An arginine on a strand of MutH, a DNA mismatch repair endonuclease from Myxococcota, stood out at this site: the starting 64-residue minibinder met it with a salt bridge, a hydrogen bond and nonpolar packing. Nothing was measured; all structures and outcomes here were computed predictions.

Target: MIAPPAHLDELLQRARALEGRTLAAVLDSLGLRASTDPLRTKGSAGETIERALGANGGSARVHDFPHLGCELKTIPVTAEGAPLESTYVCTLSLADAETQEWESSWVRAKLARVLWVPLVGAHGVAWQERIVGAPLLWEPSAAQDDVLRGDFDDVVGLIGIGRIEELTAHRGRWLQVRPKARDGSARTIAYGEDNEAIATVPRGFYLRARFTGALLRDASALPD

Starting binder: MSFEDAFRIAADELFLEGKLSLEIYNKLLDIVDIEGDPDDIYPDDDSLRRAYRRVKRLAEELLR

Backbone model:
């Protein structure tokens, strides 16, 4: 087990040392073997980077590097650096929207400091063949935080007035809501406009690929 | 209403009707979010490309 980094500079140095290596090479350096089980391949690339960097958190309410207040986000990208998917952030609480404030929210806490690690490879390559890209440490500017706040406030506003079925993926400039479940049949309870119980799909907050793509390729296009 | 918004609405409808798997639904949203071409991004995934065309047709109907 690799010990957690003591400082943010050490974390960055470790991440830069991975750049250019395949995930297979990173696994070999850890004394680990890649799983070939299709049911266990999801998250395997991210777990490899977590282990290589000494991540020691990552539970529901704990940062990946708790003493640094830093999240790790791996993101598959093309050779040109274009993201292949949106990025999951955390679950969306449907139960208590009226008490949710951006400033104290877990979603803001998770996004306050993020180490982005691109994983280069076309769709369809074995995940072990992906190549670790250049890491990017990101802390939202005040202007960026304002956009994320607006997206969050719109979501919690809909929950607070019971318009649960309007929580759809087309809403939000950067932060969007999507179904988040083990399978598409999962249901949870929320409350509608008349405070009636509604069975609905569990949801999570995601960052749009459009945003992460701009961040990774041309941060000057983002508000600062 | 933009094509991208109509596409997301059509995808949402099919997902809620059980006609799209969660995996395909999320990939379709990612494709439209980056204004991508599924033939370039997922060249070997016939079921995804068929789902994309189905959602695109419904989105175009919403815009008529």

That arginine, Arg178, faced the binder's second helix, as did the target's Arg208 and Arg210, while the first helix lay against Thr168 and His170. Below, residues numbered up to 64 are the binder's, and higher ones the target's. Each mutant was made from the template, the best design so far.

The first mutant, p.Leu22Ile/p.Ile34Gln, changed the second helix, where Leu22 had rested on Pro179 and Ala181, and Ile34 on Ala209. It was predicted to bind more tightly than the starting design and became the template. Ile22 lay against Arg182, Gln34 stayed on Ala209, and Glu4 gained a salt bridge to Arg208. Phe15 and Leu16 also reached Asp183 and Val201, suggesting better seating, although neither edit could be credited alone.

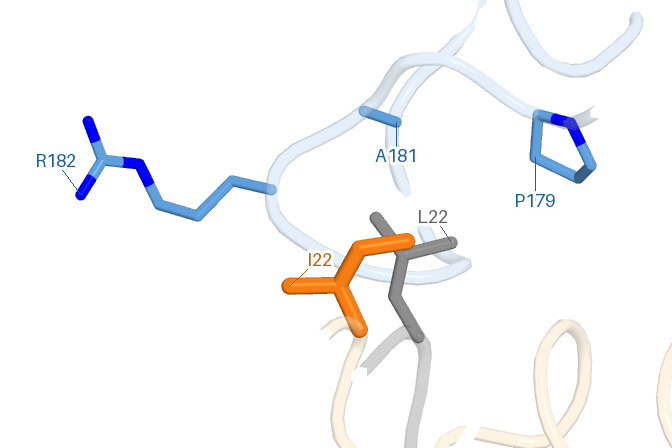
The p.Leu22Ile edit, old side chain gray and new orange, with target Pro179, Ala181 and Arg182 in blue. Each close-up shows one of several predicted models, with close polar atoms joined by dashes; the text follows the consensus of the predictions, so the two can differ.

In the first helix, p.Arg8Gln replaced an arginine that leaned on Arg171. Set against the template, its modelled binding was superior, and the edit was kept. Gln8 hydrogen-bonded to Arg208 and the His170 backbone. A neutral amide probably suited this arginine-rich surface better than another positive charge.

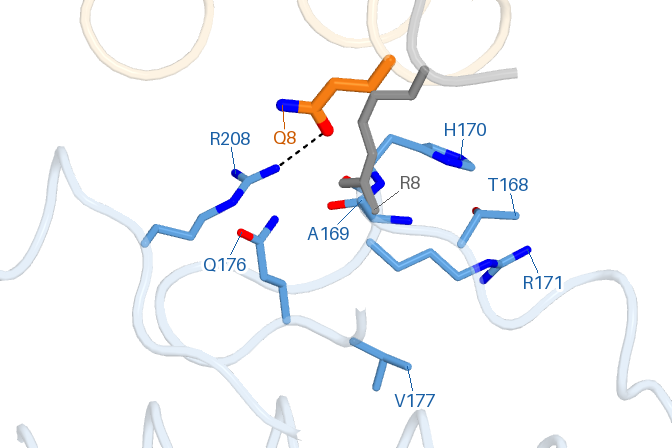
The p.Arg8Gln edit among target residues including His170, Arg171 and Arg208.

The edit p.Asp33Asn neutralized a second-helix aspartate that formed salt bridges with Arg208 and Arg210 and hydrogen bonds with the backbone of Ala209 and Arg210. The prediction was a far weaker binder, so the template stayed. Asn33 only grazed the target. Since the two side chains are similar in shape, the carboxylate's charge and hydrogen bonding were the likely missing ingredients.

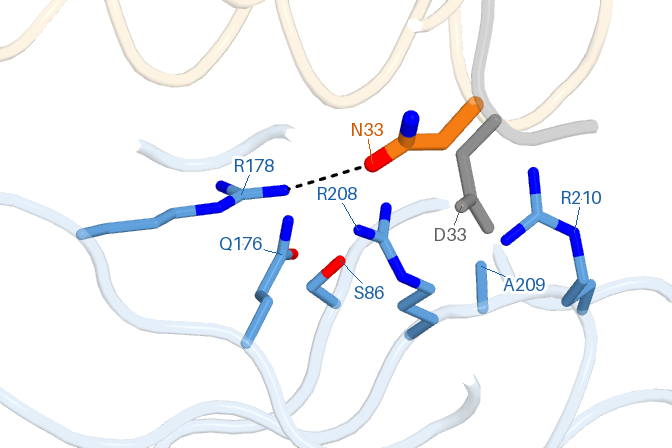
The p.Asp33Asn edit with target Arg178, Arg208, Ala209 and Arg210.

With p.Asn26Glu/p.Asp33Trp, the same aspartate changed alongside Asn26, a second-helix hydrogen-bond partner of Arg178. This mutant was expected to bind far less tightly than the template and was dropped. It could not be placed reliably, leaving its contacts unknown. Trading a carboxylate for a bulky indole was a plausible cause, but Glu26 may have contributed.

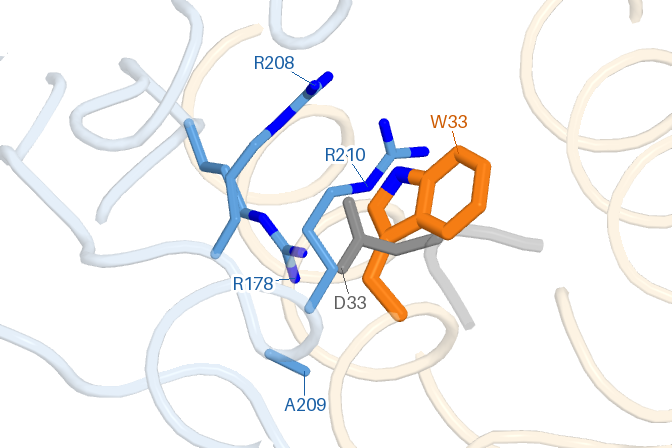
The p.Asp33Trp edit, laid onto the template's pose, with target Arg178, Arg208, Ala209 and Arg210.

Next, p.Gln8His/p.Asp33Tyr replaced the glutamine bonded to His170 and Arg208 and the aspartate bridging Arg208 and Arg210. Compared with the template, computed binding was far inferior, and both edits were discarded. The binder shifted, with His8 against Ala169 and His170 and Tyr33 scarcely engaged. Loss of the salt bridges again seemed likely to matter, though the histidine's share was unresolved.

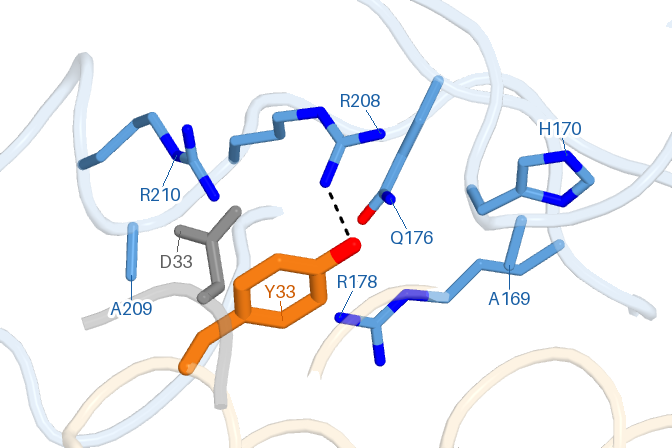
The p.Asp33Tyr edit among target residues including Arg178, Arg208 and Arg210.

In p.Glu4Asp/p.Gln34Asp, the outgoing first-helix glutamate had paired with Arg208 and Arg210, while Gln34 had touched Ala209 and bonded to the Pro83 backbone. The result was a much weaker predicted binder, and the template stood. Asp4 found no lasting partner, Asp34 only brushed the target, and Asp33 lost its hydrogen bond to the Arg210 backbone. Both new side chains may have been too short, despite charges suited to the nearby arginines.

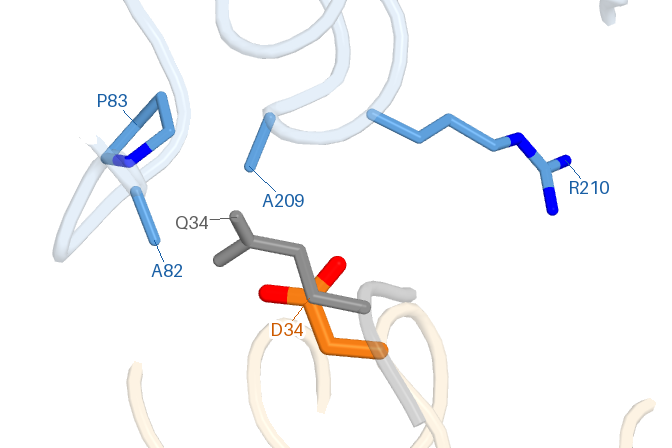
The p.Gln34Asp edit with target Ala82, Pro83, Ala209 and Arg210.

The mutant p.Asp5Tyr/p.Asp30Asn altered both helices. Asp5 had skimmed His170, whereas Asp30 had lain against Glu85 and Ser86, bonded to the Ser86 backbone and formed a salt bridge with Arg178. It was modelled as binding far less tightly than the template and was set aside. Tyr5 rested on His170, and Asn30 hydrogen-bonded to Arg178 and the backbone of Leu84 and Ser86. Neutral bonds perhaps could not replace the ion pair, or the tyrosine may have disturbed Ile9 and Asp12, which both lost contacts.

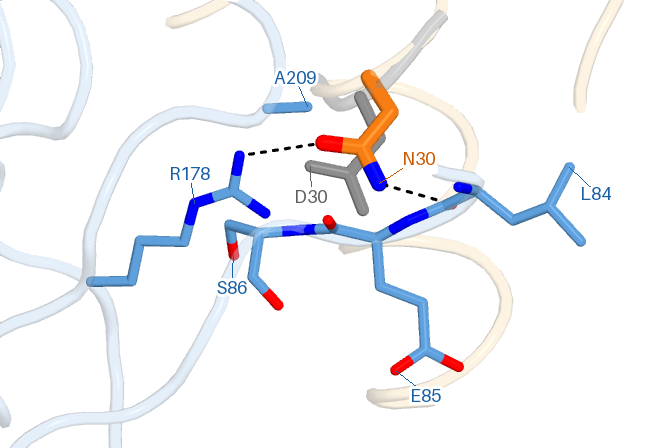
The p.Asp30Asn edit with target Leu84, Glu85, Ser86 and Arg178.

On its own, p.Asn26Lys replaced the amide that hydrogen-bonded to Arg178. Against the template, predicted binding was far inferior, so asparagine stayed. Lys26 bonded to Arg178 only through its own backbone, and Asp30 lost its packing against Ser86. Lysine's charged tip cannot accept a hydrogen bond and may have repelled the arginine.

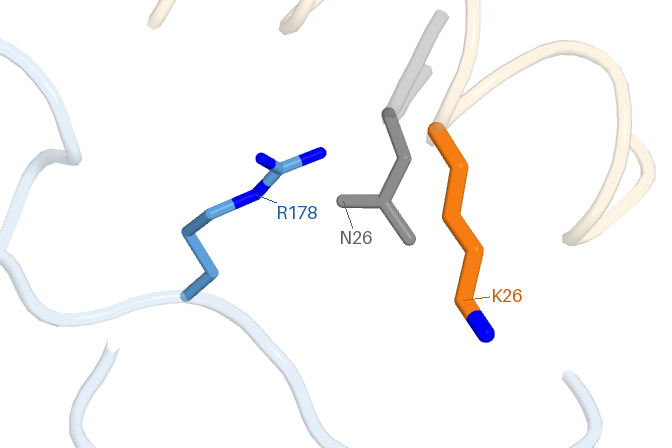
The p.Asn26Lys edit beside target Arg178.

One helical turn along, p.Leu29Ile changed a leucine that lay against Arg178. This gave a stronger predicted binder, which became the template. Ile29 kept that contact, and Tyr25 joined it on Arg178, while Gln8 traded its bond to the His170 backbone for packing against Ala169. Branching nearer the backbone possibly let the helix fit more snugly around the arginine.

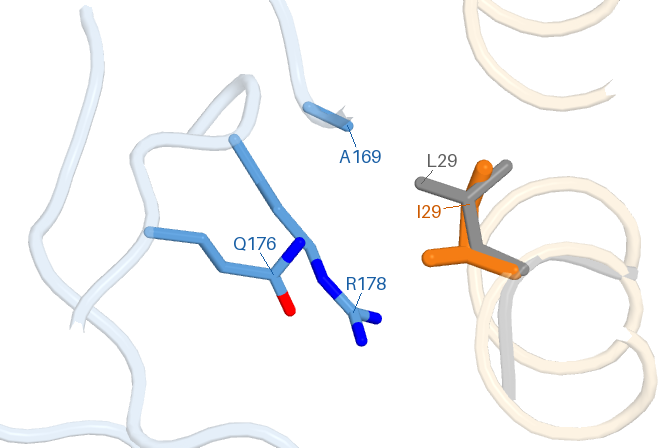
The p.Leu29Ile edit with target Ala169, Gln176 and Arg178.

The edit p.Ile29Trp then enlarged this neighbour of Arg178. The mutant was computed to bind far less tightly than the template, and isoleucine was retained. Trp29 lay against Ala169 and His170 instead, while Gln8 lost Ala169 and Arg208, and Ile9 lost His170. The large ring apparently intruded on surface used by the first helix.

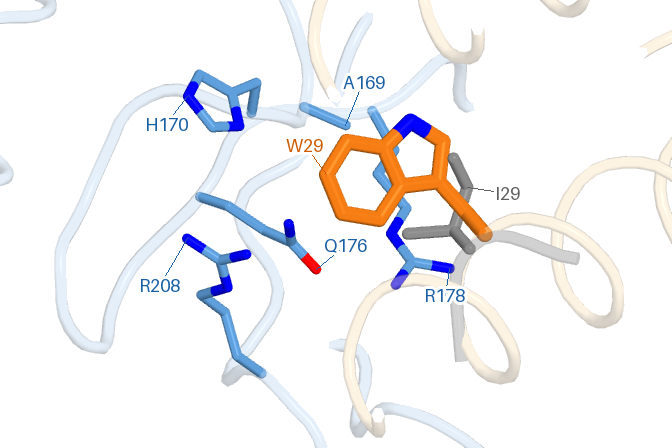
The p.Ile29Trp edit with target Ala169, His170, Arg178 and Arg208.

Back in the first helix, p.Asp5Ser replaced an aspartate that now rested on His170. Beside the template, its modelled binding was far inferior, and it was not kept. Ser5 still touched His170 and Asp37 gained a salt bridge to Arg210, but the bonds from Gln8 to Arg208 and from Asp33 to the Ala209 backbone disappeared. Losing negative charge may have mattered, although the local contacts did not explain so large an effect.

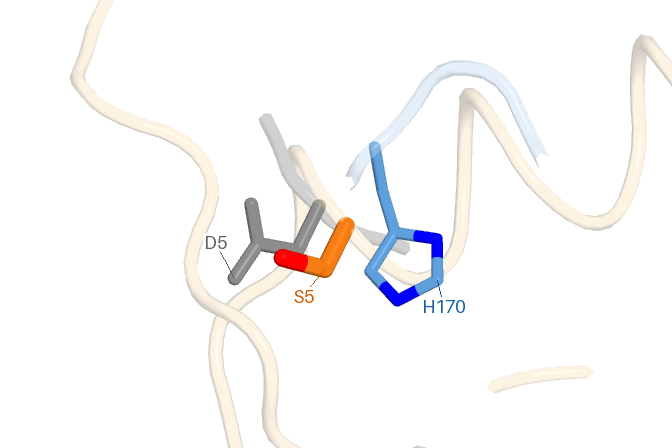
The p.Asp5Ser edit beside target His170.

With p.Gln8Lys, the outgoing glutamine had touched Ala169 and His170 and hydrogen-bonded to Arg208. The prediction was a weaker binder, leaving the template unchanged. Lys8 preserved the packing but put a positive charge near Arg208. Repulsion there would also fit the earlier preference for glutamine over arginine.

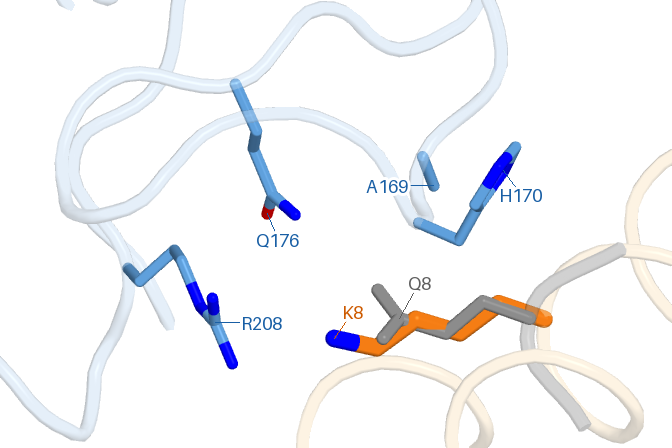
The p.Gln8Lys edit with target Ala169, His170, Gln176 and Arg208.

The edit p.Asp33Glu lengthened the acid held by Arg208, Ala209 and Arg210. This mutant was expected to bind less tightly than the template and was passed over. Glu33 kept the Arg208 salt bridge and the Ala209 backbone bond but lost its polar links to Arg210. Retaining the charge probably softened the penalty relative to neutral replacements, while the extra methylene spoiled the geometry.

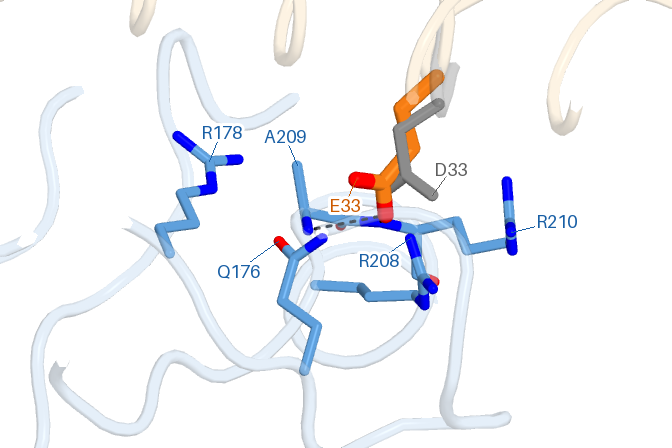
The p.Asp33Glu edit with target Arg178, Arg208, Ala209 and Arg210.

In p.Asp30Glu, the lengthened acid was the one contacting Glu85, Ser86 and Arg178. Set against the template, its computed binding was far inferior, so aspartate remained. Glu30 preserved those interactions and even added a hydrogen bond to Ser86. The contacts did not explain the loss; the cost of ordering a longer side chain was one possibility.

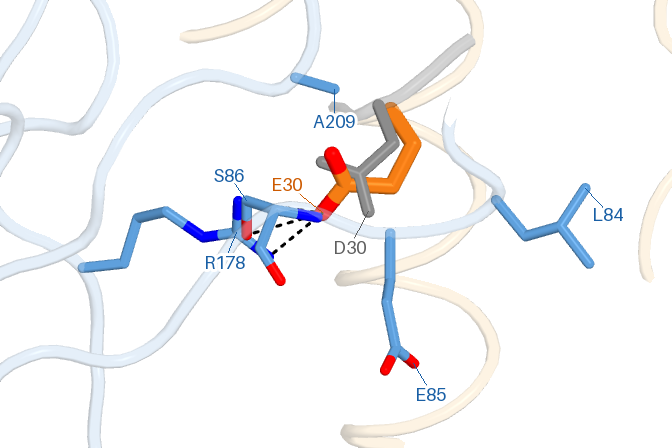
The p.Asp30Glu edit with target Leu84, Glu85, Ser86 and Arg178.

The mutant p.Tyr25Asp/p.Lys27Gly changed the second helix, where Tyr25 had covered Arg178 and Pro179 and Lys27 had hardly reached His123. It emerged as a far weaker predicted binder and was discarded. No dependable binding arrangement was found. Removing the aromatic ring could have cost packing, and glycine could have loosened the helix, but the effects were not separable.

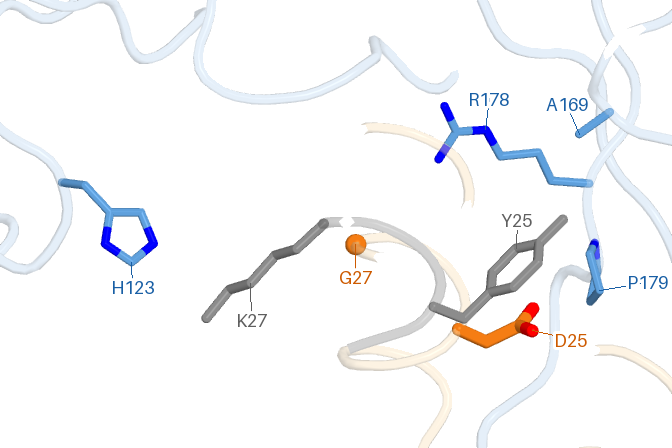
The p.Tyr25Asp/p.Lys27Gly edits with target His123, Ala169, Arg178 and Pro179.

The best design overall carried p.Arg8Gln/p.Leu22Ile/p.Leu29Ile/p.Ile34Gln. Its interface was confidently modelled, and its predicted binding was far better than the starting binder's.

Final binder: MSFEDAFQIAADELFLEGKLSIEIYNKLIDIVDQEGDPDDIYPDDDSLRRAYRRVKRLAEELLR

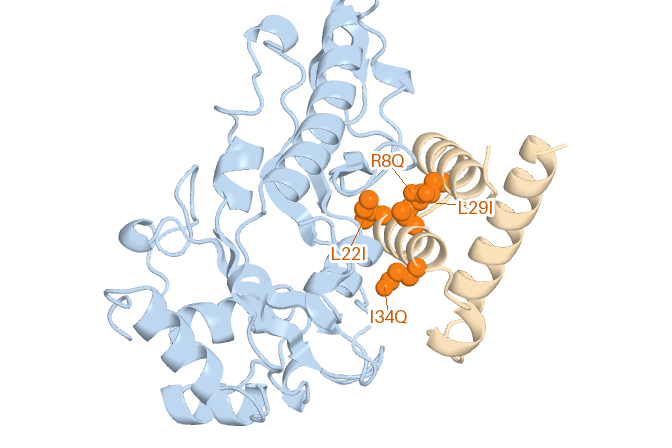
The final complex, target pale blue and binder pale orange, with side chains that differ from the start as orange spheres.

Taken together, the predictions favored a binder fitted to the target's arginines. They preferred aspartate at position 33 for Arg208, Arg210 and the adjoining backbone, and at position 30 for Arg178, with Asn26 supplying a hydrogen bond and Ile29 and Tyr25 the packing. On the first helix they favored neutral, polar Gln8 and acidic Asp5 by His170. Ile22, Gln34, Glu4 and Tyr25 were tested only in paired edits, so their individual importance remained less certain. The changes to avoid, by these predictions, were positive charge at 8 or 26, a bulky ring at 29, loss of the charge at 33, and lengthening the acid at either 30 or 33.